# Tuning an antibody Fv against a winged helix-turn-helix protein

The starting design is an antibody Fv that rests across helices, strands and loops of a winged helix-turn-helix domain-containing protein from Halobacteriales.

Target sequence: MSERQPAEWMCNLDERIMELLKREGWATARHIERTMRMNASKGRSYERLRMLTYAGLVAPIFEDSTMYELTREGQMYLAGELDAQHQPRPNPQAV

Starting design: VH: EVQLVQSGAEVKKPGSSVKVSCKASGYNFRVYSMHWVRQAPGQGLEWIGYILAIIDIKKYAQKFQGRVTLTSDKSTSTAYMELSSLRSEDTAVYYCARVRPTEGYMGVWGQGTTVTVSS VL: DIQMTQSPSSLSASVGDRVTITCRASEHVANFVSWYQQKPGKVPKLLIYNANNLYEGVPSRFSGSGSGTDFTLTISSLQPEDVATYYCQHDLFMRYTFGQGTRLEIK

A model of the two together, with the target as the first chain:
Amino acid sequence: MSERQPAEWMCNLDERIMELLKREGWATARHIERTMRMNASKGRSYERLRMLTYAGLVAPIFEDSTMYELTREGQMYLAGELDAQHQPRPNPQAV
Amino acid sequence: EVQLVQSGAEVKKPGSSVKVSCKASGYNFRVYSMHWVRQAPGQGLEWIGYILAIIDIKKYAQKFQGRVTLTSDKSTSTAYMELSSLRSEDTAVYYCARVRPTEGYMGVWGQGTTVTVSS
Amino acid sequence: DIQMTQSPSSLSASVGDRVTITCRASEHVANFVSWYQQKPGKVPKLLIYNANNLYEGVPSRFSGSGSGTDFTLTISSLQPEDVATYYCQHDLFMRYTFGQGTRLEIK
């Protein structure tokens, strides 16, 4: 398995969220808060989900707007098959 | 049936603005992104940007940054593209197209809106 | 921005010919490339997504291949109704760039 190549703005919680999505298929900010062994408040988890959505790594699910899933890019990122190093920090006004 | 229905043709003076609408039906407007693409006469397709209404995310092609504003009205499932400081080279057909972010491709397109910029 | 460069810019071919159009990305785009057909006066139509997946309702004479930076659209046996302009397009990280297009005509 190739090593992941994260962007400078990405943090450990982002990695844990995407791993959770790969394992379980989807998550909400509340589910992340309940499940994570690290400090991951619902508010912070939602902030990370928005940033990951802007970066094209996760996306909201068609039938439930509170649930998120990995995109094609997110899956390849976790596998070390896609370089995210040069993805710009999400625009604060866009989020 | 999934449909994207755009507003009618516009004739505009240089320096003015145009606002094109794209009304969506037959799917969950909030979780698909709405993209805008234009095509000048005899030219190729040019991506403008998108809006993802559920979390109010917008992304613009660099060429259009500062002149384009994408908005939506979730209650009417309608996306809007406003282009300001119009020039003659903005004369084009403007398309909306929906994209599911997990898929990436543009499977459903609006019929196009002709915008003519002339003095 | 990632550039998408198509080749050739135009071509003429006979009915029944095998037609190949190429597209090169300036940077690696994985397999996140789509191909569109636009007939004169019509809206673009999706043919191929993720480099090699045939979109619903598209004739099987169309196929796509490639990954990374080099991509190909092939029409195995050209038909009269295939007169159109063809565009490649990447969508990596929800940013989009179209190639300049390839006009295809029948001799």

Every structure here is modeled, and every verdict on binding is a prediction, not a measurement. Numbering is sequential along each chain. Binder residues carry a VH or VL label, and unlabeled residues belong to the target.

VH lays aliphatic side chains against Arg50, Thr53, Tyr54 and the stretch from Pro60 to Phe62. VL meets Arg72, Glu73, Met76 and the loop around Leu82. Each trial modifies the best design so far, called the template, and is compared with it.

## The Arg50 and Arg72 helices

Trial 1 combines VH K58R + VL N50G. VH Lys58 grazes Tyr54 and Ala94, while VL Asn50 hydrogen-bonds to Arg72. Predicted binding is essentially unchanged, and the template stays. VH Arg58 remains peripheral and VL Gly50 makes no lasting contact, suggesting that this hydrogen bond is dispensable.

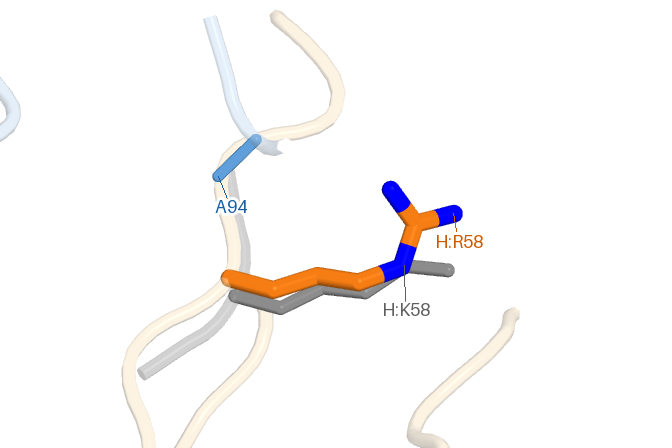
VH K58R is shown near Ala94, with the old side chain gray, the new one orange and the target blue. Each close-up shows one of several predicted models, with close polar atoms joined by dashes; some don't hold up in repeat predictions, and the text doesn't count them.

Trial 2 makes the replacement VH I55L, where isoleucine touches Thr53 and Arg50 and hydrogen-bonds to the latter through its backbone. The variant ranks about the same and is not kept. VH Leu55 preserves that bond and reaches Tyr46 and Tyr68, so either aliphatic shape seems to fit.

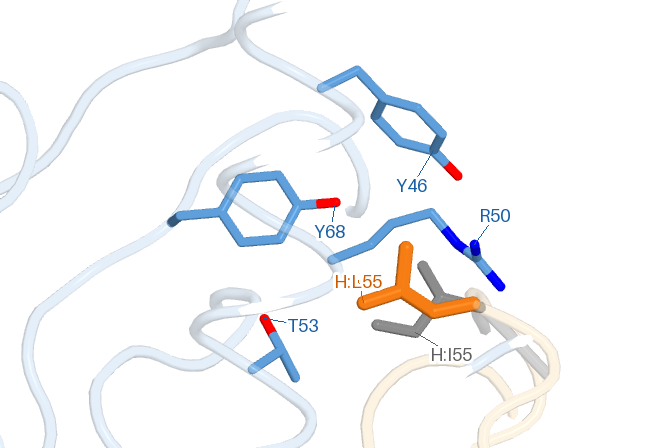
VH I55L sits among Tyr46, Arg50, Thr53 and Tyr68.

## The Phe62 and Leu82 loops and their surroundings

Trial 3 introduces VH V31L + VH I54R + VL F93Y. VH Val31 contacts Ile61 and Phe62, VH Ile54 contacts Pro60 and Ser65, and VL Phe93 nestles among Glu73, Leu82, Ala84 and Gln87. Predicted binding is greatly reduced. No reliable pose emerges; added polarity may disturb the packing, but no single replacement can be blamed.

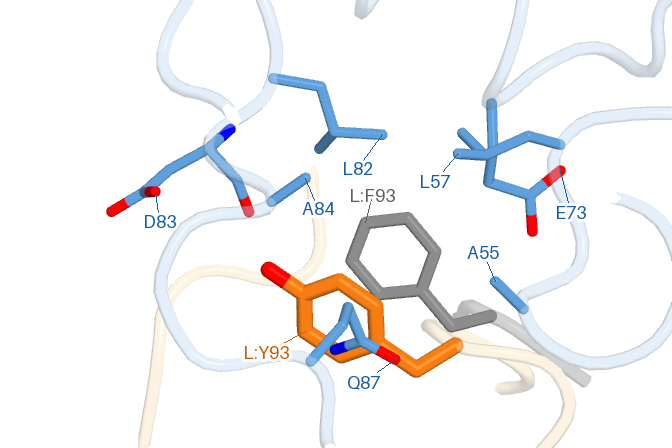
VL F93Y is overlaid on the template pose near Glu73, Leu82 and Gln87.

Trial 4 pairs VH V31I + VL M94K, changing the valine beside Ile61 and Phe62 and a methionine that brushes Gly56 and Glu73. The pair is predicted to stabilize the complex and enters the template. VH Ile31 meets Phe62 and Glu63, and VH Asn28 gains a hydrogen bond to Glu63. However, VL Lys94 approaches the like-charged Arg72, and VH CDR3 loses some contacts. A better fit around Glu63 may outweigh these costs, though neither replacement is tested alone.

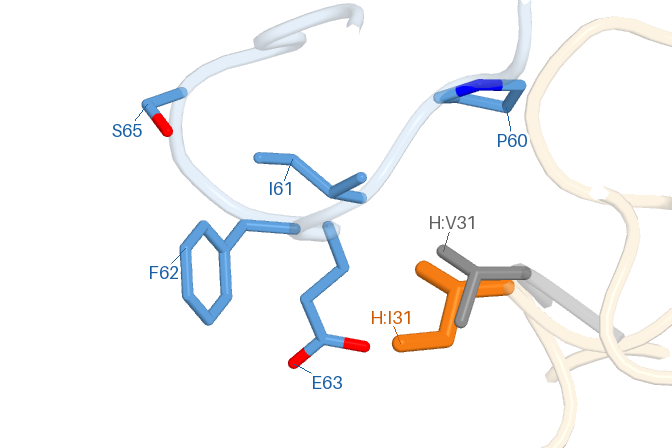
VH V31I lies beside Ile61, Phe62 and Glu63.

Trial 5 tests VH L52Y + VH P101T. The leucine rests on Pro60, and the proline skims Ala59 and Thr71. This variant ranks worse. VH Tyr52 adds contact with Thr53, and VH Thr101 hydrogen-bonds to the Pro60 backbone, so the contacts do not explain the decline.

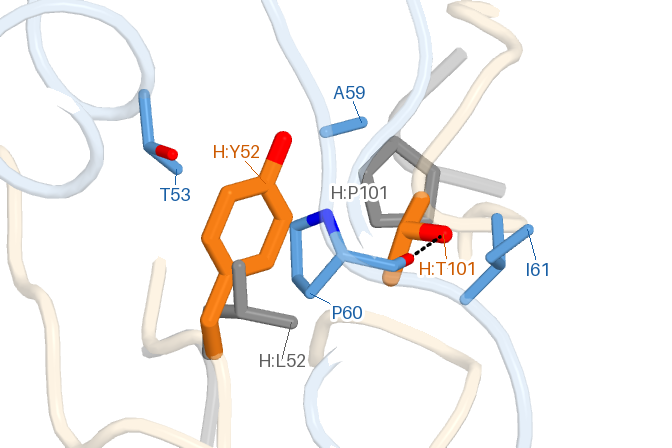
VH L52Y + VH P101T appear with Thr53, Ala59, Pro60 and Ile61.

Trial 6 applies VL F93Q + VL R95P. The phenylalanine lies between Leu57, Glu73 and the Leu82 loop, while the arginine scarcely reaches Gln87. The predicted effect is strongly negative. The pose is uncertain, and either the lost ring or a backbone constrained by proline could be responsible.

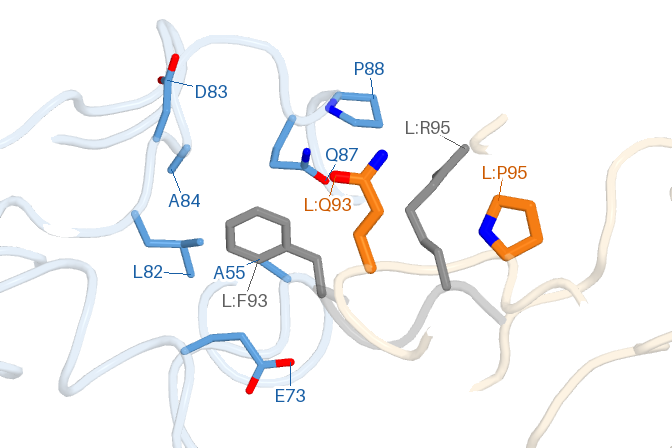
VL F93Q + VL R95P are superimposed on the template pose near Leu82, Gln87 and Pro88.

## Around the Glu69 strand and Arg72

Trial 7 brings VH I57S + VH T102I. The isoleucine covers Arg50, Thr53 and Tyr54, and the threonine leans on Glu69. The variant is predicted to bind far worse. It cannot be placed reliably; serine may cover too little of the helix, and isoleucine may suit the acidic Glu69 poorly.

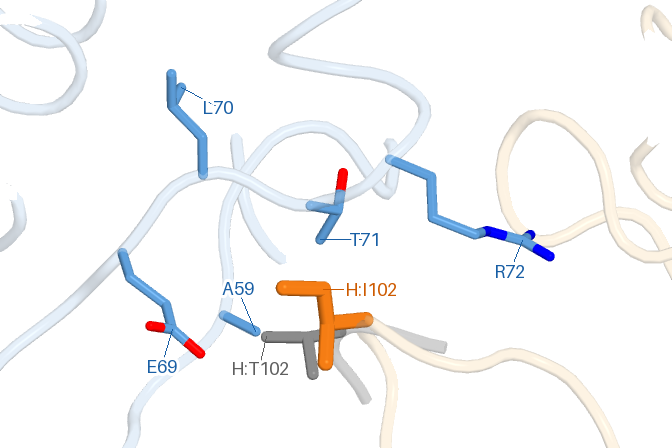
VH T102I is laid onto the template pose beside Glu69, Leu70 and Thr71.

In trial 8, VH R100W replaces an arginine that only grazes Ile61 in this template. Predicted binding is reduced. VH Trp100 settles against Ile61 and VH Thr102 regains Thr71, so lost packing is not the evident cause. Positive charge may be useful near Glu69, which pairs with this arginine in the starting design.

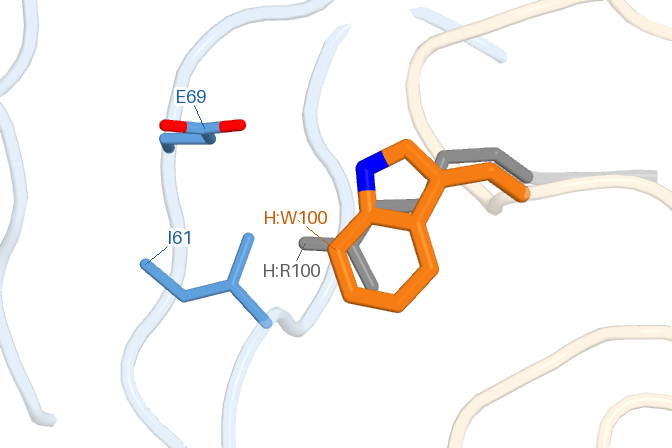
VH R100W is drawn with Ile61 and Glu69.

Trial 9 makes VL N31D at an asparagine with no persistent target contact. Predicted binding is improved, and this becomes the template. VL Asp31 forms a salt bridge with Arg72, while VL Asp91 gives up its own and VL Lys94 no longer sits close to that positive charge. The gain probably reflects a better arrangement of charges around Arg72.

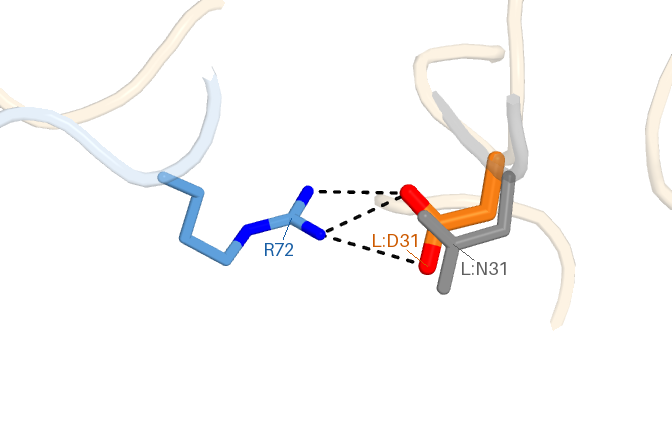
VL N31D is shown beside Arg72.

Trial 10 tries VL D31S + VL F32L, changing that aspartate and a ring spanning Arg72, Glu73 and Met76. The pair is predicted to destabilize the complex. VL Ser31 loses the salt bridge and VL Leu32 retains only Glu73, so both charge pairing and surface coverage may suffer.

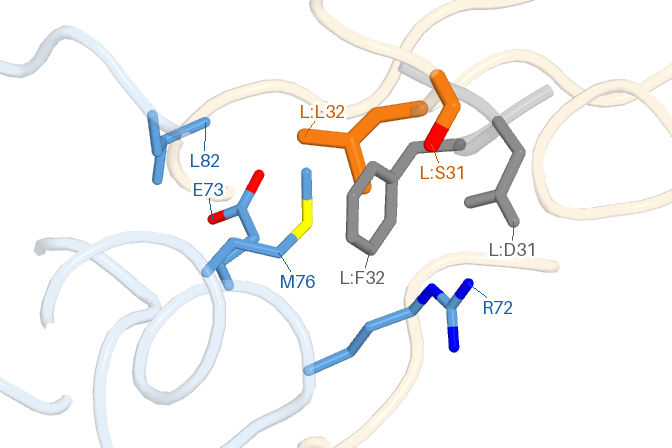
VL D31S + VL F32L appear with Arg72, Glu73, Met76 and Leu82.

## The Leu82 pocket and the charged patches

Trial 11 joins VH I55L + VL F93L. The isoleucine now touches Thr53, Pro60 and Tyr68 besides bonding to Arg50, and the phenylalanine fills a pocket lined by Leu57, Glu73, Leu82, Asp83, Ala84 and Gln87. The design ranks worse. VL Leu93 stays in the pocket but loses Asp83 and Ala84. Since VH I55L alone is neutral on an earlier template, the missing ring is the likelier cause.

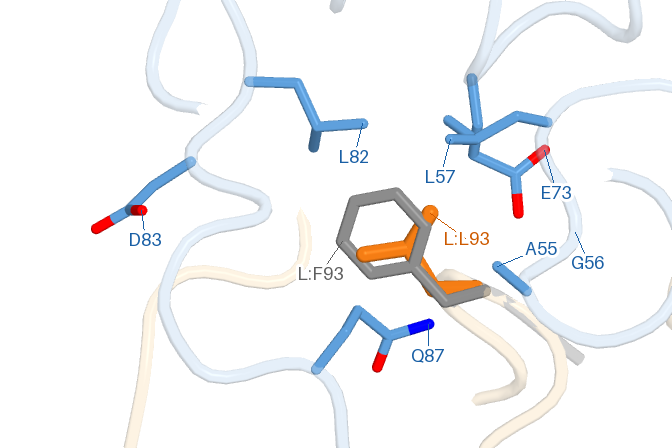
VL F93L is shown among Leu57, Glu73, Leu82 and Gln87.

Trial 12 uses VL F93H + VL R95F, replacing the pocket phenylalanine and an arginine now resting on Pro88. Predicted binding is sharply reduced. No dependable pose is found. Histidine may be too polar for the pocket, although the second replacement could also contribute.

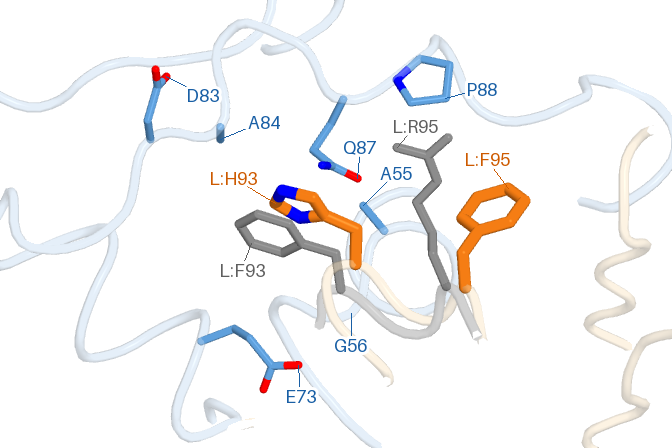
VL F93H + VL R95F are overlaid on the template pose near Glu73, Gln87 and Pro88.

Trial 13 combines VH N28H + VL D31Q + VL F93N. The old residues respectively hydrogen-bond to Glu63, pair with Arg72 and fill the pocket. The variant ranks far worse. The pose shifts: VH His28 touches Glu63 without bonding, VL Gln31 disengages, and VL Asn93 trades the pocket contacts for His86. Any of these losses could matter.

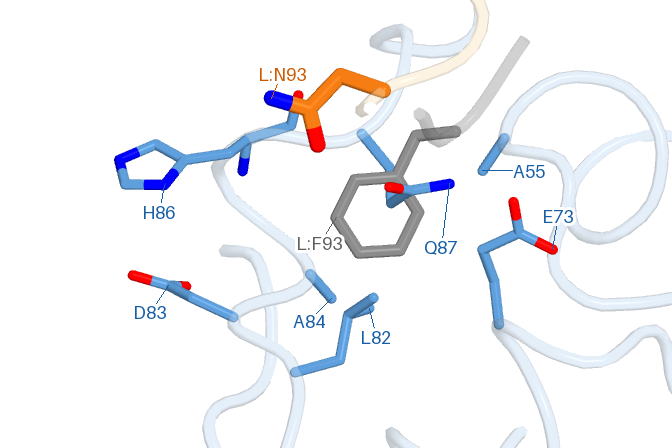
VL F93N is drawn with Glu73, Leu82, His86 and Gln87.

Trial 14 tests VH T102I + VL D31R, at the threonine against Glu69 and the aspartate paired with Arg72. It is predicted to destabilize the complex severely. VH Ile102 only skims the stretch from Glu69 to Arg72, and VL Arg31 finds no stable partner. Repulsion from Arg72 is plausible, but VH T102I also appears in trial 7 and may share the blame.

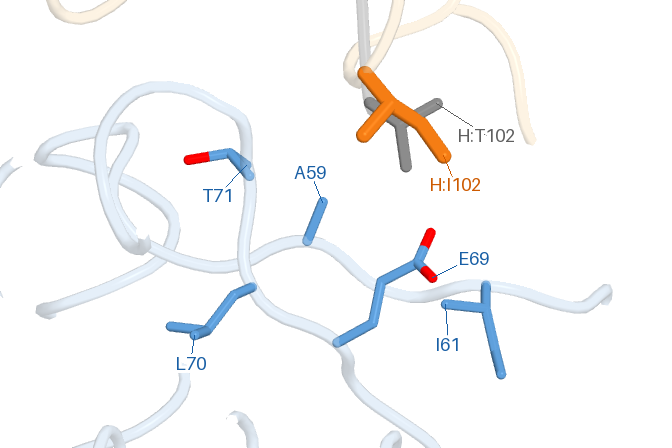
VH T102I appears near Ala59, Glu69, Leu70 and Thr71.

Trial 15 changes only the pocket phenylalanine, with VL F93R. The design is predicted to bind far worse. No trustworthy pose remains, suggesting that a flexible, charged side chain cannot stand in for the nonpolar ring, even with Glu73 and Asp83 nearby.

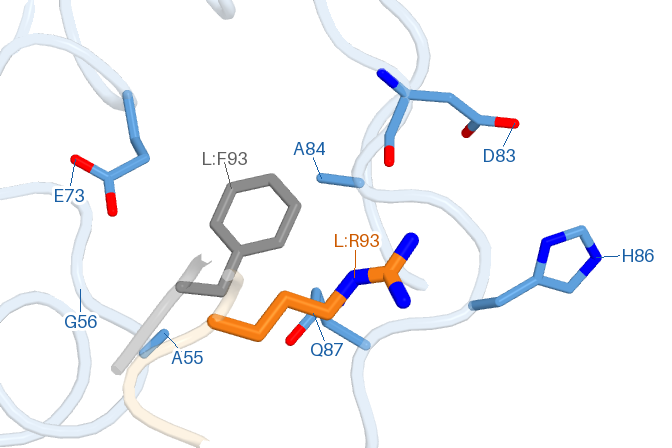
VL F93R is laid onto the template pose near Glu73, Asp83 and Ala84.

## From the Tyr54 helix to Glu63

Trial 16 pairs VH I54W + VL L92N, whose old side chains touch Pro60 and Leu82 respectively. The predicted effect is large and negative. With no credible pose to inspect, crowding by tryptophan and lost nonpolar contact with Leu82 are only possibilities.

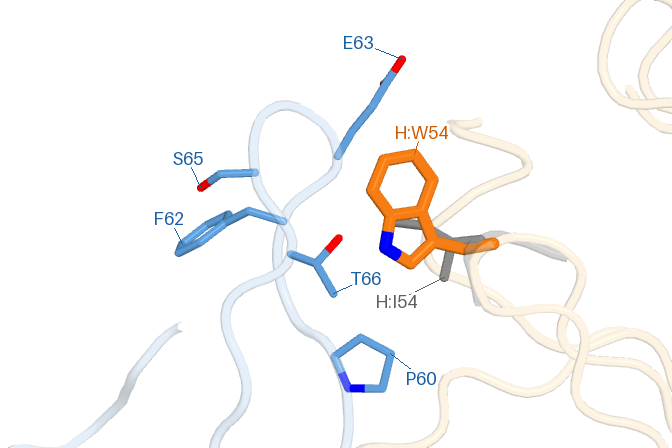
VH I54W is superimposed on the template pose beside Pro60, Phe62 and Glu63.

Trial 17 introduces VH N28S + VH I57L + VL R95I. The asparagine bonds to Glu63, the isoleucine covers Arg50, Thr53 and Tyr54, and the arginine contacts Pro88. The variant ranks better and becomes the template. VH Ser28 keeps the hydrogen bond, VH Leu57 keeps Thr53 and Tyr54, and VL Ile95 only brushes Gln87 and Pro88. The benefit may be indirect, since VH Arg30 and VH Ile54 now reach Glu63 and VL Lys94 forms a salt bridge with Glu73. No one replacement can take the credit.

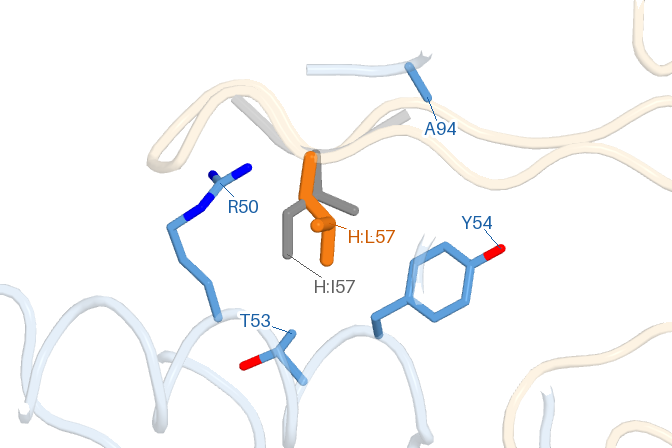
VH I57L is shown with Arg50, Thr53, Tyr54 and Ala94.

## The whole interface

The best design comes from trial 17 and is predicted to bind far better than the start. It carries VH N28S + VH V31I + VH I57L + VL N31D + VL M94K + VL R95I.

Final design: VH: EVQLVQSGAEVKKPGSSVKVSCKASGYSFRIYSMHWVRQAPGQGLEWIGYILAIIDLKKYAQKFQGRVTLTSDKSTSTAYMELSSLRSEDTAVYYCARVRPTEGYMGVWGQGTTVTVSS VL: DIQMTQSPSSLSASVGDRVTITCRASEHVADFVSWYQQKPGKVPKLLIYNANNLYEGVPSRFSGSGSGTDFTLTISSLQPEDVATYYCQHDLFKIYTFGQGTRLEIK

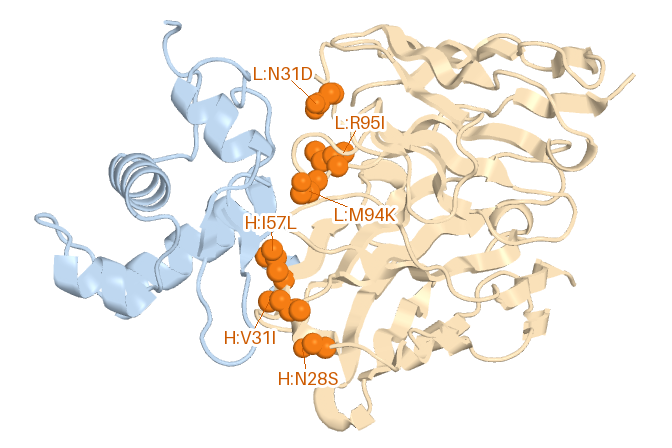
The final complex shows the target in pale blue, the binder in pale orange and the side chains changed from the start as orange spheres.

The predictions most consistently favor phenylalanine at VL position 93, in the Leu82 pocket. Every variant lacking it ranks worse, although only arginine is tested alone. Around Arg72 and Glu73, they favor an acidic VL Asp31 and, on evidence from combined replacements, aromatic VL Phe32, nonpolar VL Leu92 and basic VL Lys94.

On VH, the favored design has medium-sized aliphatic side chains at positions 31, 52, 54, 55 and 57, covering the Thr53 helix and the stretch from Pro60 to Phe62. A small hydrogen-bond donor at VH position 28 meets Glu63, while VH Arg100 and VH Thr102 are retained.

The predictions argue against polar or charged side chains in the pocket and against removing the negative charge that faces Arg72. They also discourage bulky aromatics near Pro60 and Ile61, even where these add contacts.